The site on this target, an HTH cro/C1-type domain-containing protein from Chloroflexota, posed a problem of mixed chemistry. Its hydrophobic side chains lay among aspartates, glutamates and exposed loop backbone, so a binder had to cover greasy surface without stranding the polar groups beside it.

Target sequence: MTIGTNLTYEQLVTDYPPRPIMSKEQFWQTQARIDNLIDKEFLSADEEDYLDALGMMIATYEAQHEPDIALRGVALIRTLMAENNLRQRDLVKSVFKTDSIASTVLNGKRRLTVEHINQLARYFMIPHEYFFELAS

Starting binder, a 70-residue minibinder: MSLEDQYYELLHKALKAFQKAEEKGKSEEILEKLKSLRKKLKEKLKKGDITKKDLYKLERELRKLKEEME

The predicted pose of the binder on its target:
């Protein structure tokens, strides 16, 4: 209805109510709505609340249609090394202290200690839980 | 989930995308864009300069990169 600079939450909902996403087409339409809002230079608190509502619908849909394949443990470390162009030696200096420990951890022959995880989490800015290897 | 937690989650999603791009042998340009996106996320977290608007913009960037990989 109103094409004002700062719409109220109620006006936004009336124009395009957030709904559970039941199709790929609804997903793209909801993303397009989000995209239009975030391209504005400024957003009001009401617009941010409305974005949050739309974002929750998107997140729910994605959780149902994109399985969470864990990137954890040694695989996570190796991916971070590749991204940052780091060698094993670089992690010896900062985390593992010896080449022997670094090699055995990276080859899966030794588990990460809590201290290793603390150092890795700080070094790479990754929450601790991603370094835990889950026993299945 | 806090806004900070959402930024960390996006940071991890971008790393997963990097892993997949590297595994598929995607161009250095795509790999560098993913690195740049992760760098932006880390800088915002370090400064405490996080907003919901920026989160959705950065998520859009990742979505576009993932589409380029397909």
């Amino acid at each position: 209805m109103t094409i004002g600079t700062n719409l109220t939450y109620e006006q936004l909902v009336t124009d395009y109510p957030p709904r559970p996403i039941m199709s790929k087409e609804q997903f793209w339409q909801t993303q397009a709505r989000i995209d239009n809002l975030i391209d504005k230079e400024f957003l009001s608190a009401d617009e941010e609340d409305y974005l949050d509502a739309l974002g929750m619908m998107i997140a729910t849909y994605e959780a149902q249609h994109e399985p969470d394949i864990a990137l954890r443990g040694v695989a996570l470390i190796r991916t971070l090394m590749a991204e940052n162009n780091l060698r094993q030696r670089d992690l010896v200096k900062s985390v593992f202290k010896t080449d022997s420990i670094a090699s055995t951890v990276l080859n899966g022959k030794r588990r990460l200690t809590v201290e290793h995880i603390n150092q890795l989490a700080r070094y790479f800015m990754i929450p601790h839980e991603y370094f835990f290897e889950l026993a299945s | 989930m806090s806004l900070e937690d959402q930024y960390y989650e996006l940071l991890h999603k971008a790393l997963k995308a990097f892993q997949k791009a590297e595994e598929k042998g995607k161009s250095e340009e795509i790999l560098e864009k993913l690195k740049s996106l992760r760098k932006k996320l880390k800088e915002k977290l370090k400064k405490g300069d996080i907003t919901k608007k920026d989160l959705y913009k950065l998520e859009r960037e990742l979505r576009k990169l993932k589409e380029e990989m397909e």

All structures and binding effects described here were computed, and none was measured. Each mutant was compared with the template, meaning the best design up to that point. At the start, binder helices 1 and 2 lay against the target's L71–E83 and M125–Y130 regions, while helix 3 lay against its Q31–G55 region.

## Mutant 1: L15A, F18S, L45Q

Under L15A, F18S and L45Q, predicted affinity moved sharply downward. In helix 1, L15 had packed against target L71, T79, L80 and E83, whereas alanine only grazed T79 and E83. F18 had covered target A82 and E83, and L45 in helix 2 had covered target M125, but neither polar replacement found a steady partner. The binder also shifted on the target. Lost hydrophobic packing was the likely cause, though no single substitution could be blamed, and the template stayed.

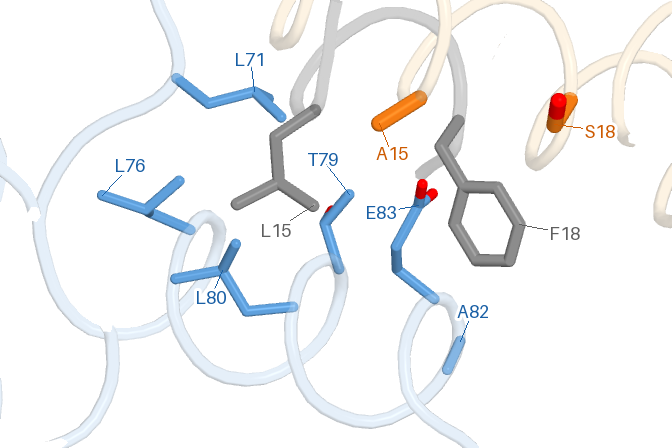
L15A and F18S near target L71, T79, L80, A82 and E83, with old side chains in gray, new ones in orange and target residues in blue. Here and below, any dashes link polar atoms that lie close in one sampled model; only those that persist from model to model count as bonds in the text.

## Mutant 2: R38Y

The predicted effect of R38Y on binding was favorable. The helix 2 arginine had packed and formed a salt bridge with target E83. Tyrosine gave up the charge pairing but lay against target L80, E83 and N84, hydrogen bonding to N84. A ring with a polar tip probably suited this partly greasy, partly polar spot better. Nearby, binder K42 gained a hydrogen bond to the target's F124 backbone. This mutant became the template.

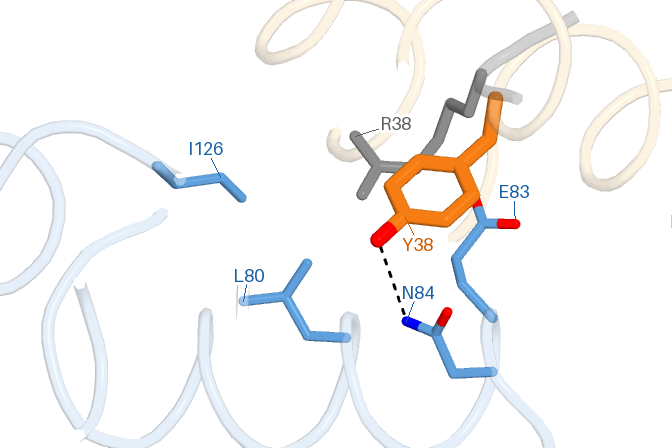
R38Y with target L80, E83, N84 and I126.

## Mutant 3: K46E, K53R, Y56W

Against K46E, K53R and Y56W together, the template came out about evenly matched in predicted binding, and it was kept. E46 in helix 2 still packed on target M125. In helix 3, R53 preserved lysine's hydrogen bonds to the backbone of target K40 and E41. W56 retained target I38 and L51 and reached L43 and E48, but left I34 and G55. Binder R60 lost its salt bridge to target D35, so gains and losses may have cancelled.

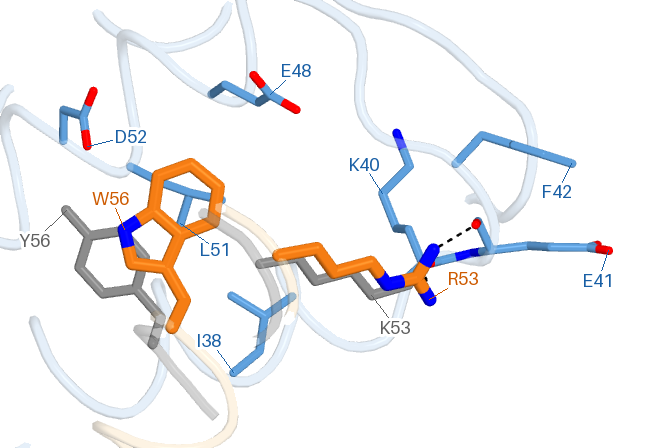
K53R and Y56W with target I38, K40, E41, E48, L51 and D52.

## Mutant 4: F18L, Y56F, K57R

With F18L, Y56F and K57R in place, the modelled binder appeared to match the template, which stayed. L18 kept target E83 but lost A82. F56 still packed on target I34, I38 and L51, without tyrosine's hydrogen bond to target D52. R57 added a hydrogen bond to the backbone of target I38, which lysine had only packed against. The ring at 56 seemed to matter more than its hydroxyl, although the other substitutions could have masked a cost.

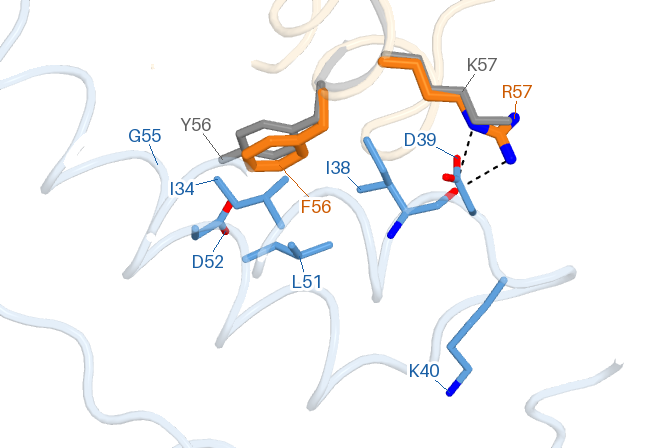
Y56F and K57R with target I34, I38, L51, D52 and G55.

## Mutant 5: L11F

With L11F applied, predicted binding was greatly reduced, and the substitution was dropped. The helix 1 leucine had packed on target I126, and phenylalanine touched both I126 and L80. The contacts alone did not explain the loss. Possibly the rigid ring was too bulky for the helix to seat comfortably.

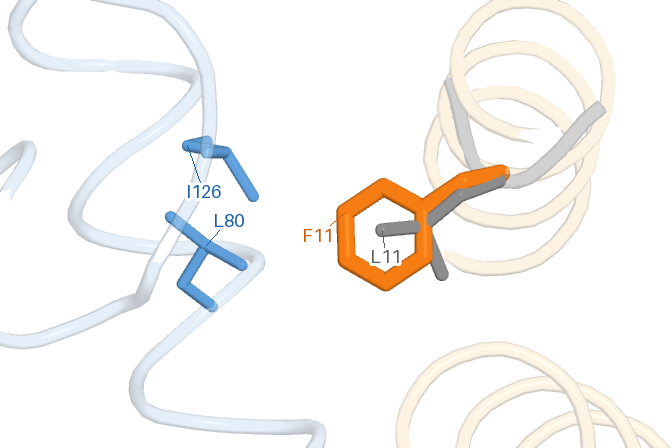
L11F with target L80 and I126.

## Mutant 6: H12K

With H12K, the binder was predicted to hold the target less firmly, so H12 stayed. This helix 1 histidine had packed on target Y130 and hydrogen bonded to the backbone of target L71. Lysine kept only the packing. Its long, flexible chain was probably a poor substitute for a compact ring that held a hydrogen-bonding nitrogen in position.

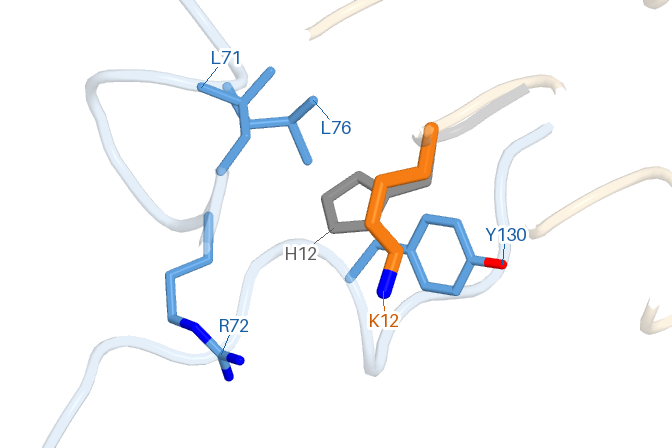
H12K with target L71, R72, L76 and Y130.

## Mutant 7: K42R

Under K42R, computed affinity hardly moved, and the template was retained. The helix 2 lysine had hydrogen bonded to the backbone of target F124 and M125, while arginine bonded to target N84 instead. Either long donor could apparently find an acceptor here.

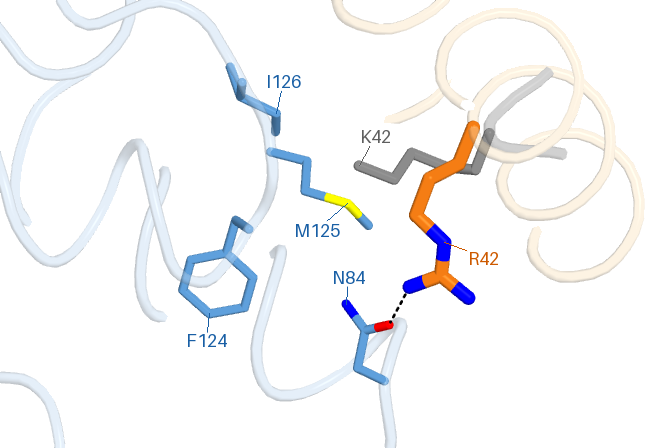
K42R with target N84, F124, M125 and I126.

## Mutant 8: E9L, Y38Q, R60F

The combined effect of E9L, Y38Q and R60F on predicted binding was unfavorable. Position 9 in helix 1 only brushed target Y130 with either residue. Q38 kept target E83 but lost tyrosine's contacts with L80 and N84. In helix 3, F60 packed on target W28, Q31 and D35, giving up arginine's salt bridges to D35 and D39. Either loss could have been responsible, and none of these substitutions was carried forward.

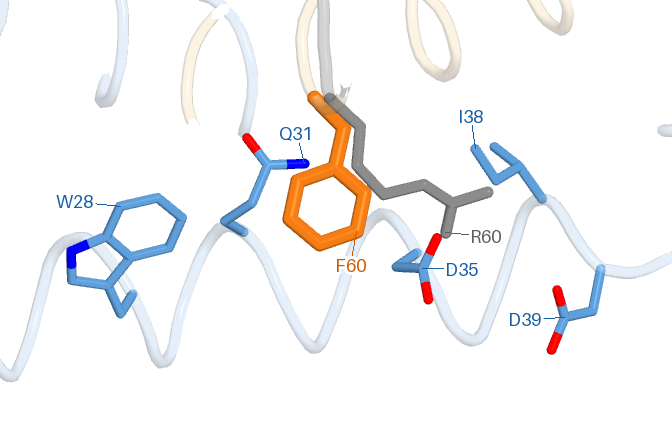
R60F with target W28, Q31, D35, I38 and D39.

## Mutant 9: H12F, E22K, R60Y

Against H12F, E22K and R60Y, the template remained by far the better predicted binder. The mutant had no reliable bound arrangement, so its contacts could not be read. In the template, H12 had bonded to the target's L71 backbone, E22 in helix 1 had grazed target A82, and R60 had paired with target D35 and D39. Phenylalanine could not supply that hydrogen bond, nor tyrosine those salt bridges, but their shares of the loss were unknown.

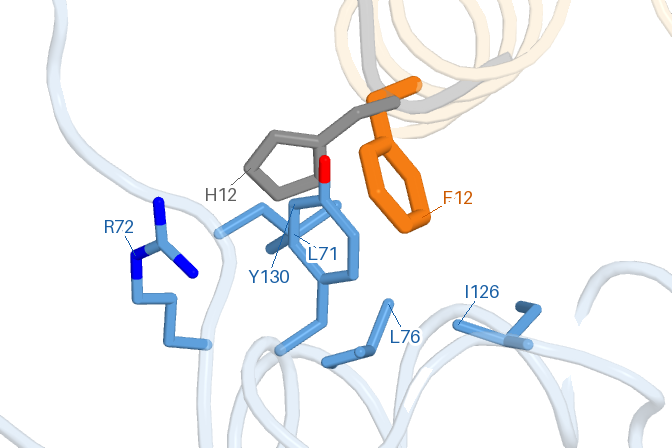
H12F with target L71, R72, L76, I126 and Y130.

## Mutant 10: H12F

With only H12F in place, the modelled binder appeared to underperform the template badly and was discarded. Phenylalanine packed on target L76, I126 and Y130, but the hydrogen bond to the L71 backbone disappeared, as did binder K16's salt bridge to target D68. Lysine had lost the same backbone bond, which suggested that it was worth more than extra hydrophobic contact.

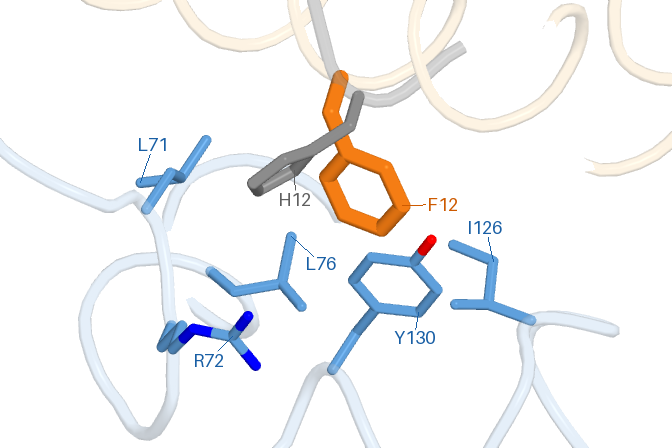
H12F with target L71, L76, I126 and Y130.

## Mutant 11: K52V

With K52V applied, predicted binding fell steeply, and the template stayed. Binder K52 in helix 3 had packed on target E48 and D52 and formed a salt bridge with D52. The valine mutant could not be placed on the target with any certainty. A short, uncharged side chain presumably left that acidic patch without a partner.

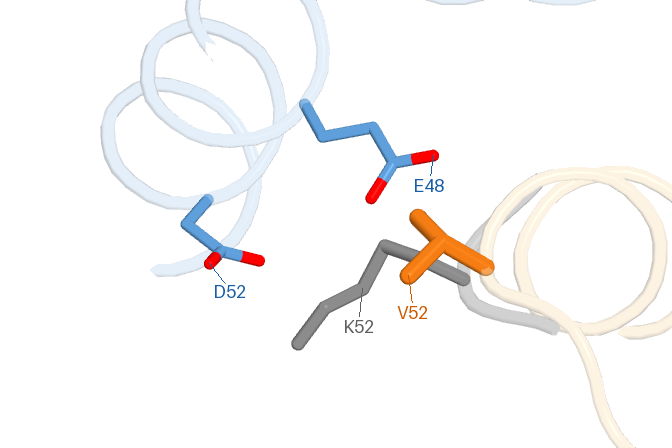
K52V laid onto the earlier design's pose, with target E48 and D52.

## Mutant 12: Y8K, L11A, L15T

With Y8K, L11A and L15T, all in helix 1, the binder was predicted to hold the target more firmly. K8 kept tyrosine's contact with target P127 and added M125. A11 only skimmed target M125 and I126, where leucine had packed on I126. T15 preserved packing on target T79, L80 and E83 and added a hydrogen bond to E83.

Binder H12 now also packed on target L76 and I126, although Y38 lost its bond to target N84 and K42 lost its backbone bonds. Smaller side chains may have let helix 1 settle closer, which would fit the trouble with L11F, but no substitution was isolated. All three entered the new template.

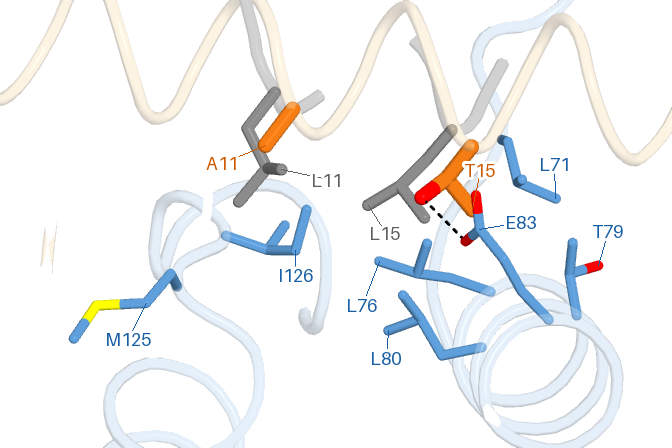
L15T and L11A with target T79, L80, E83, M125 and I126.

## Mutant 13: K52V

Under K52V on the new template, predicted affinity dropped heavily, and lysine was kept. It had packed on target L51 and formed a salt bridge with target D52. The mutant docked differently, with V52 against target L76 and L80 and its backbone bonded to E83. The charge pair therefore seemed to help fix the binder's orientation.

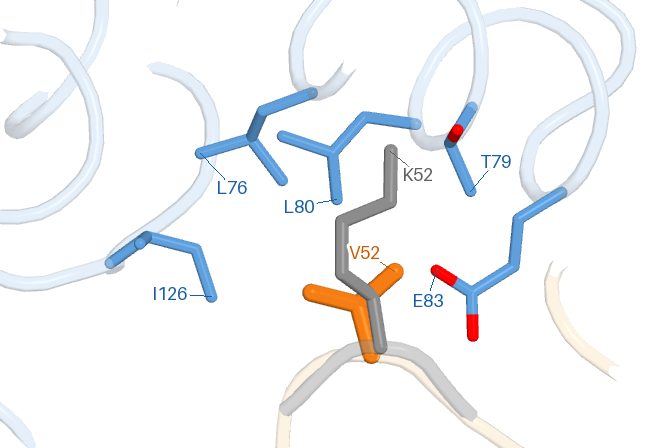
K52V with the old binder laid onto the new pose, near target L76, T79, L80 and E83.

## Mutant 14: K26Q, L45I, K52V

The modelled effect of K26Q, L45I and K52V on binding was strongly unfavorable, leaving the template unchanged. Loop position 26 had no lasting target contact before or after, and I45 lost leucine's contact with target M125. The binder again docked differently, with V52 on target L76 and L80. K52V had done this alone, so it probably accounted for the result.

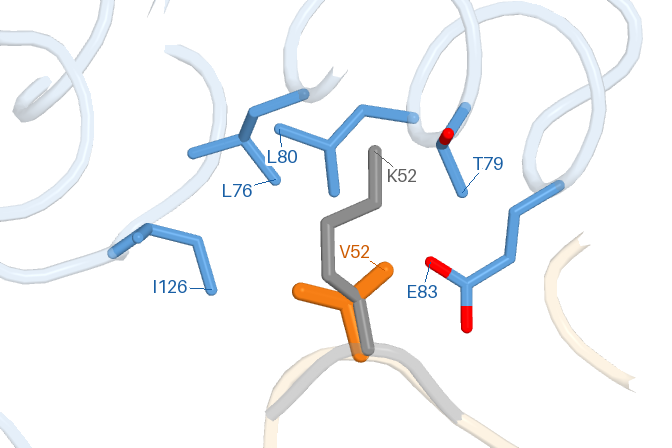
K52V with the old binder laid onto the new pose, beside target L76, L80, E83 and I126.

## Mutant 15: K13Y, L45H, K53E

Against K13Y, L45H and K53E, the template was much the better predicted binder and stayed. No dependable complex emerged for the mutant. Previously, K13 in helix 1 had paired with target E62, L45 had covered target M125, and K53 had bonded to the backbone of target K40 and E41. Glutamate could not donate those hydrogen bonds and brought negative charge to an acidic surface, but the other substitutions could also have contributed.

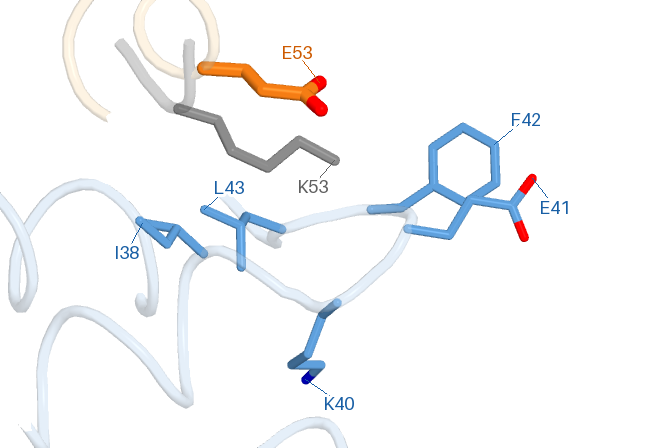
K53E laid onto the earlier design's pose, with target I38, K40, E41, F42 and L43.

## Mutant 16: L45I

With L45I alone in place, the binder appeared to match the template in predicted binding, and leucine was retained. Both residues packed on target M125, so this contact seemed tolerant of where the side chain branched. That also pointed to K52V as the cause in mutant 14.

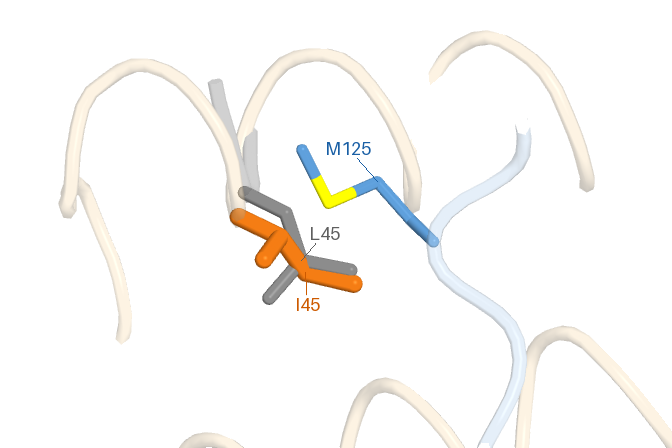
L45I with target M125.

## Mutant 17: T15N

With T15N applied, binding was expected to be much reduced, and the substitution was rejected. Threonine had packed on target T79, L80 and E83 while hydrogen bonding to E83. The asparagine mutant gave no trustworthy complex to inspect. Leucine and threonine both offered nonpolar surface to target L80, which a polar amide probably could not replace.

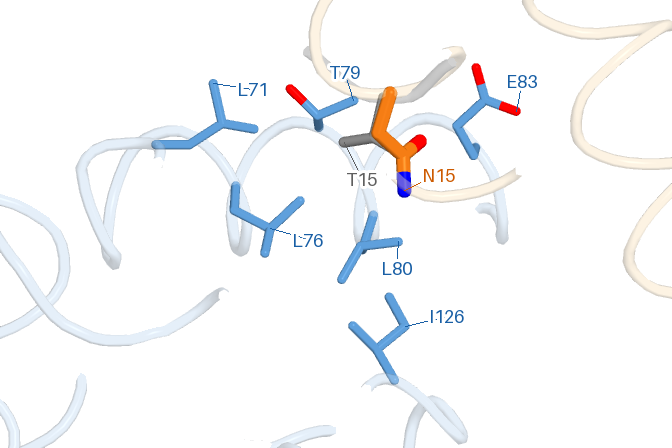
T15N with target L71, L76, T79, L80, E83 and I126.

## What the predictions favored

The best design overall was mutant 12, carrying Y8K, L11A, L15T and R38Y. Its interface was modelled with confidence, and its predicted binding was far better than that of the starting binder.

Final sequence: MSLEDQYKELAHKATKAFQKAEEKGKSEEILEKLKSLYKKLKEKLKKGDITKKDLYKLERELRKLKEEME

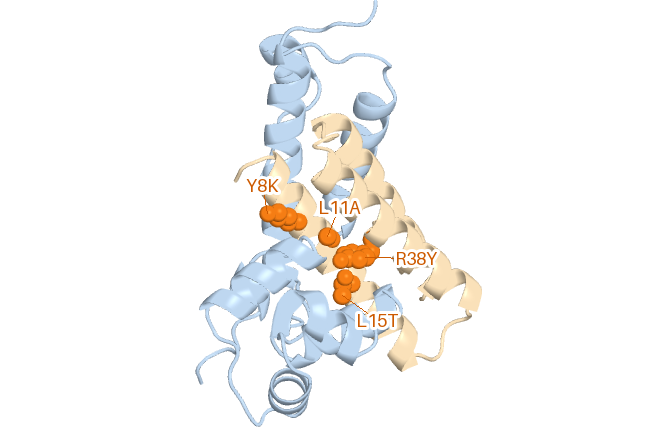
The final complex, with the target in pale blue, the binder in pale orange and the side chains that differ from the start as orange spheres.

Around target L71–N84 and I126–Y130, the predictions favored a close fit with well-placed polar groups. Binder position 12 wanted histidine, which reached the target's L71 backbone while packing on Y130. Position 38 favored tyrosine, which covered target L80, E83 and N84 and, in the final design, bonded to the F124 backbone. Threonine at 15, combining packing with a bond to target E83, did best in company with A11 and K8. Leucine or isoleucine served at 45 against target M125, and lysine or arginine at 42.

Along helix 3, the predictions favored positive charge around an aromatic residue. Binder K52 paired with target D52 and had the clearest support. A basic donor at 53 for the target's K40–E41 backbone, R60 against target D35 and D39, and a ring at 56 over target I38 and L51 were supported only by their contacts and by combined substitutions.

The choices to avoid, on these predictions, were phenylalanine at 11, lysine or phenylalanine at 12, asparagine at 15 and valine at 52, along with stripping the hydrophobic side chains from 15, 18 and 45 together.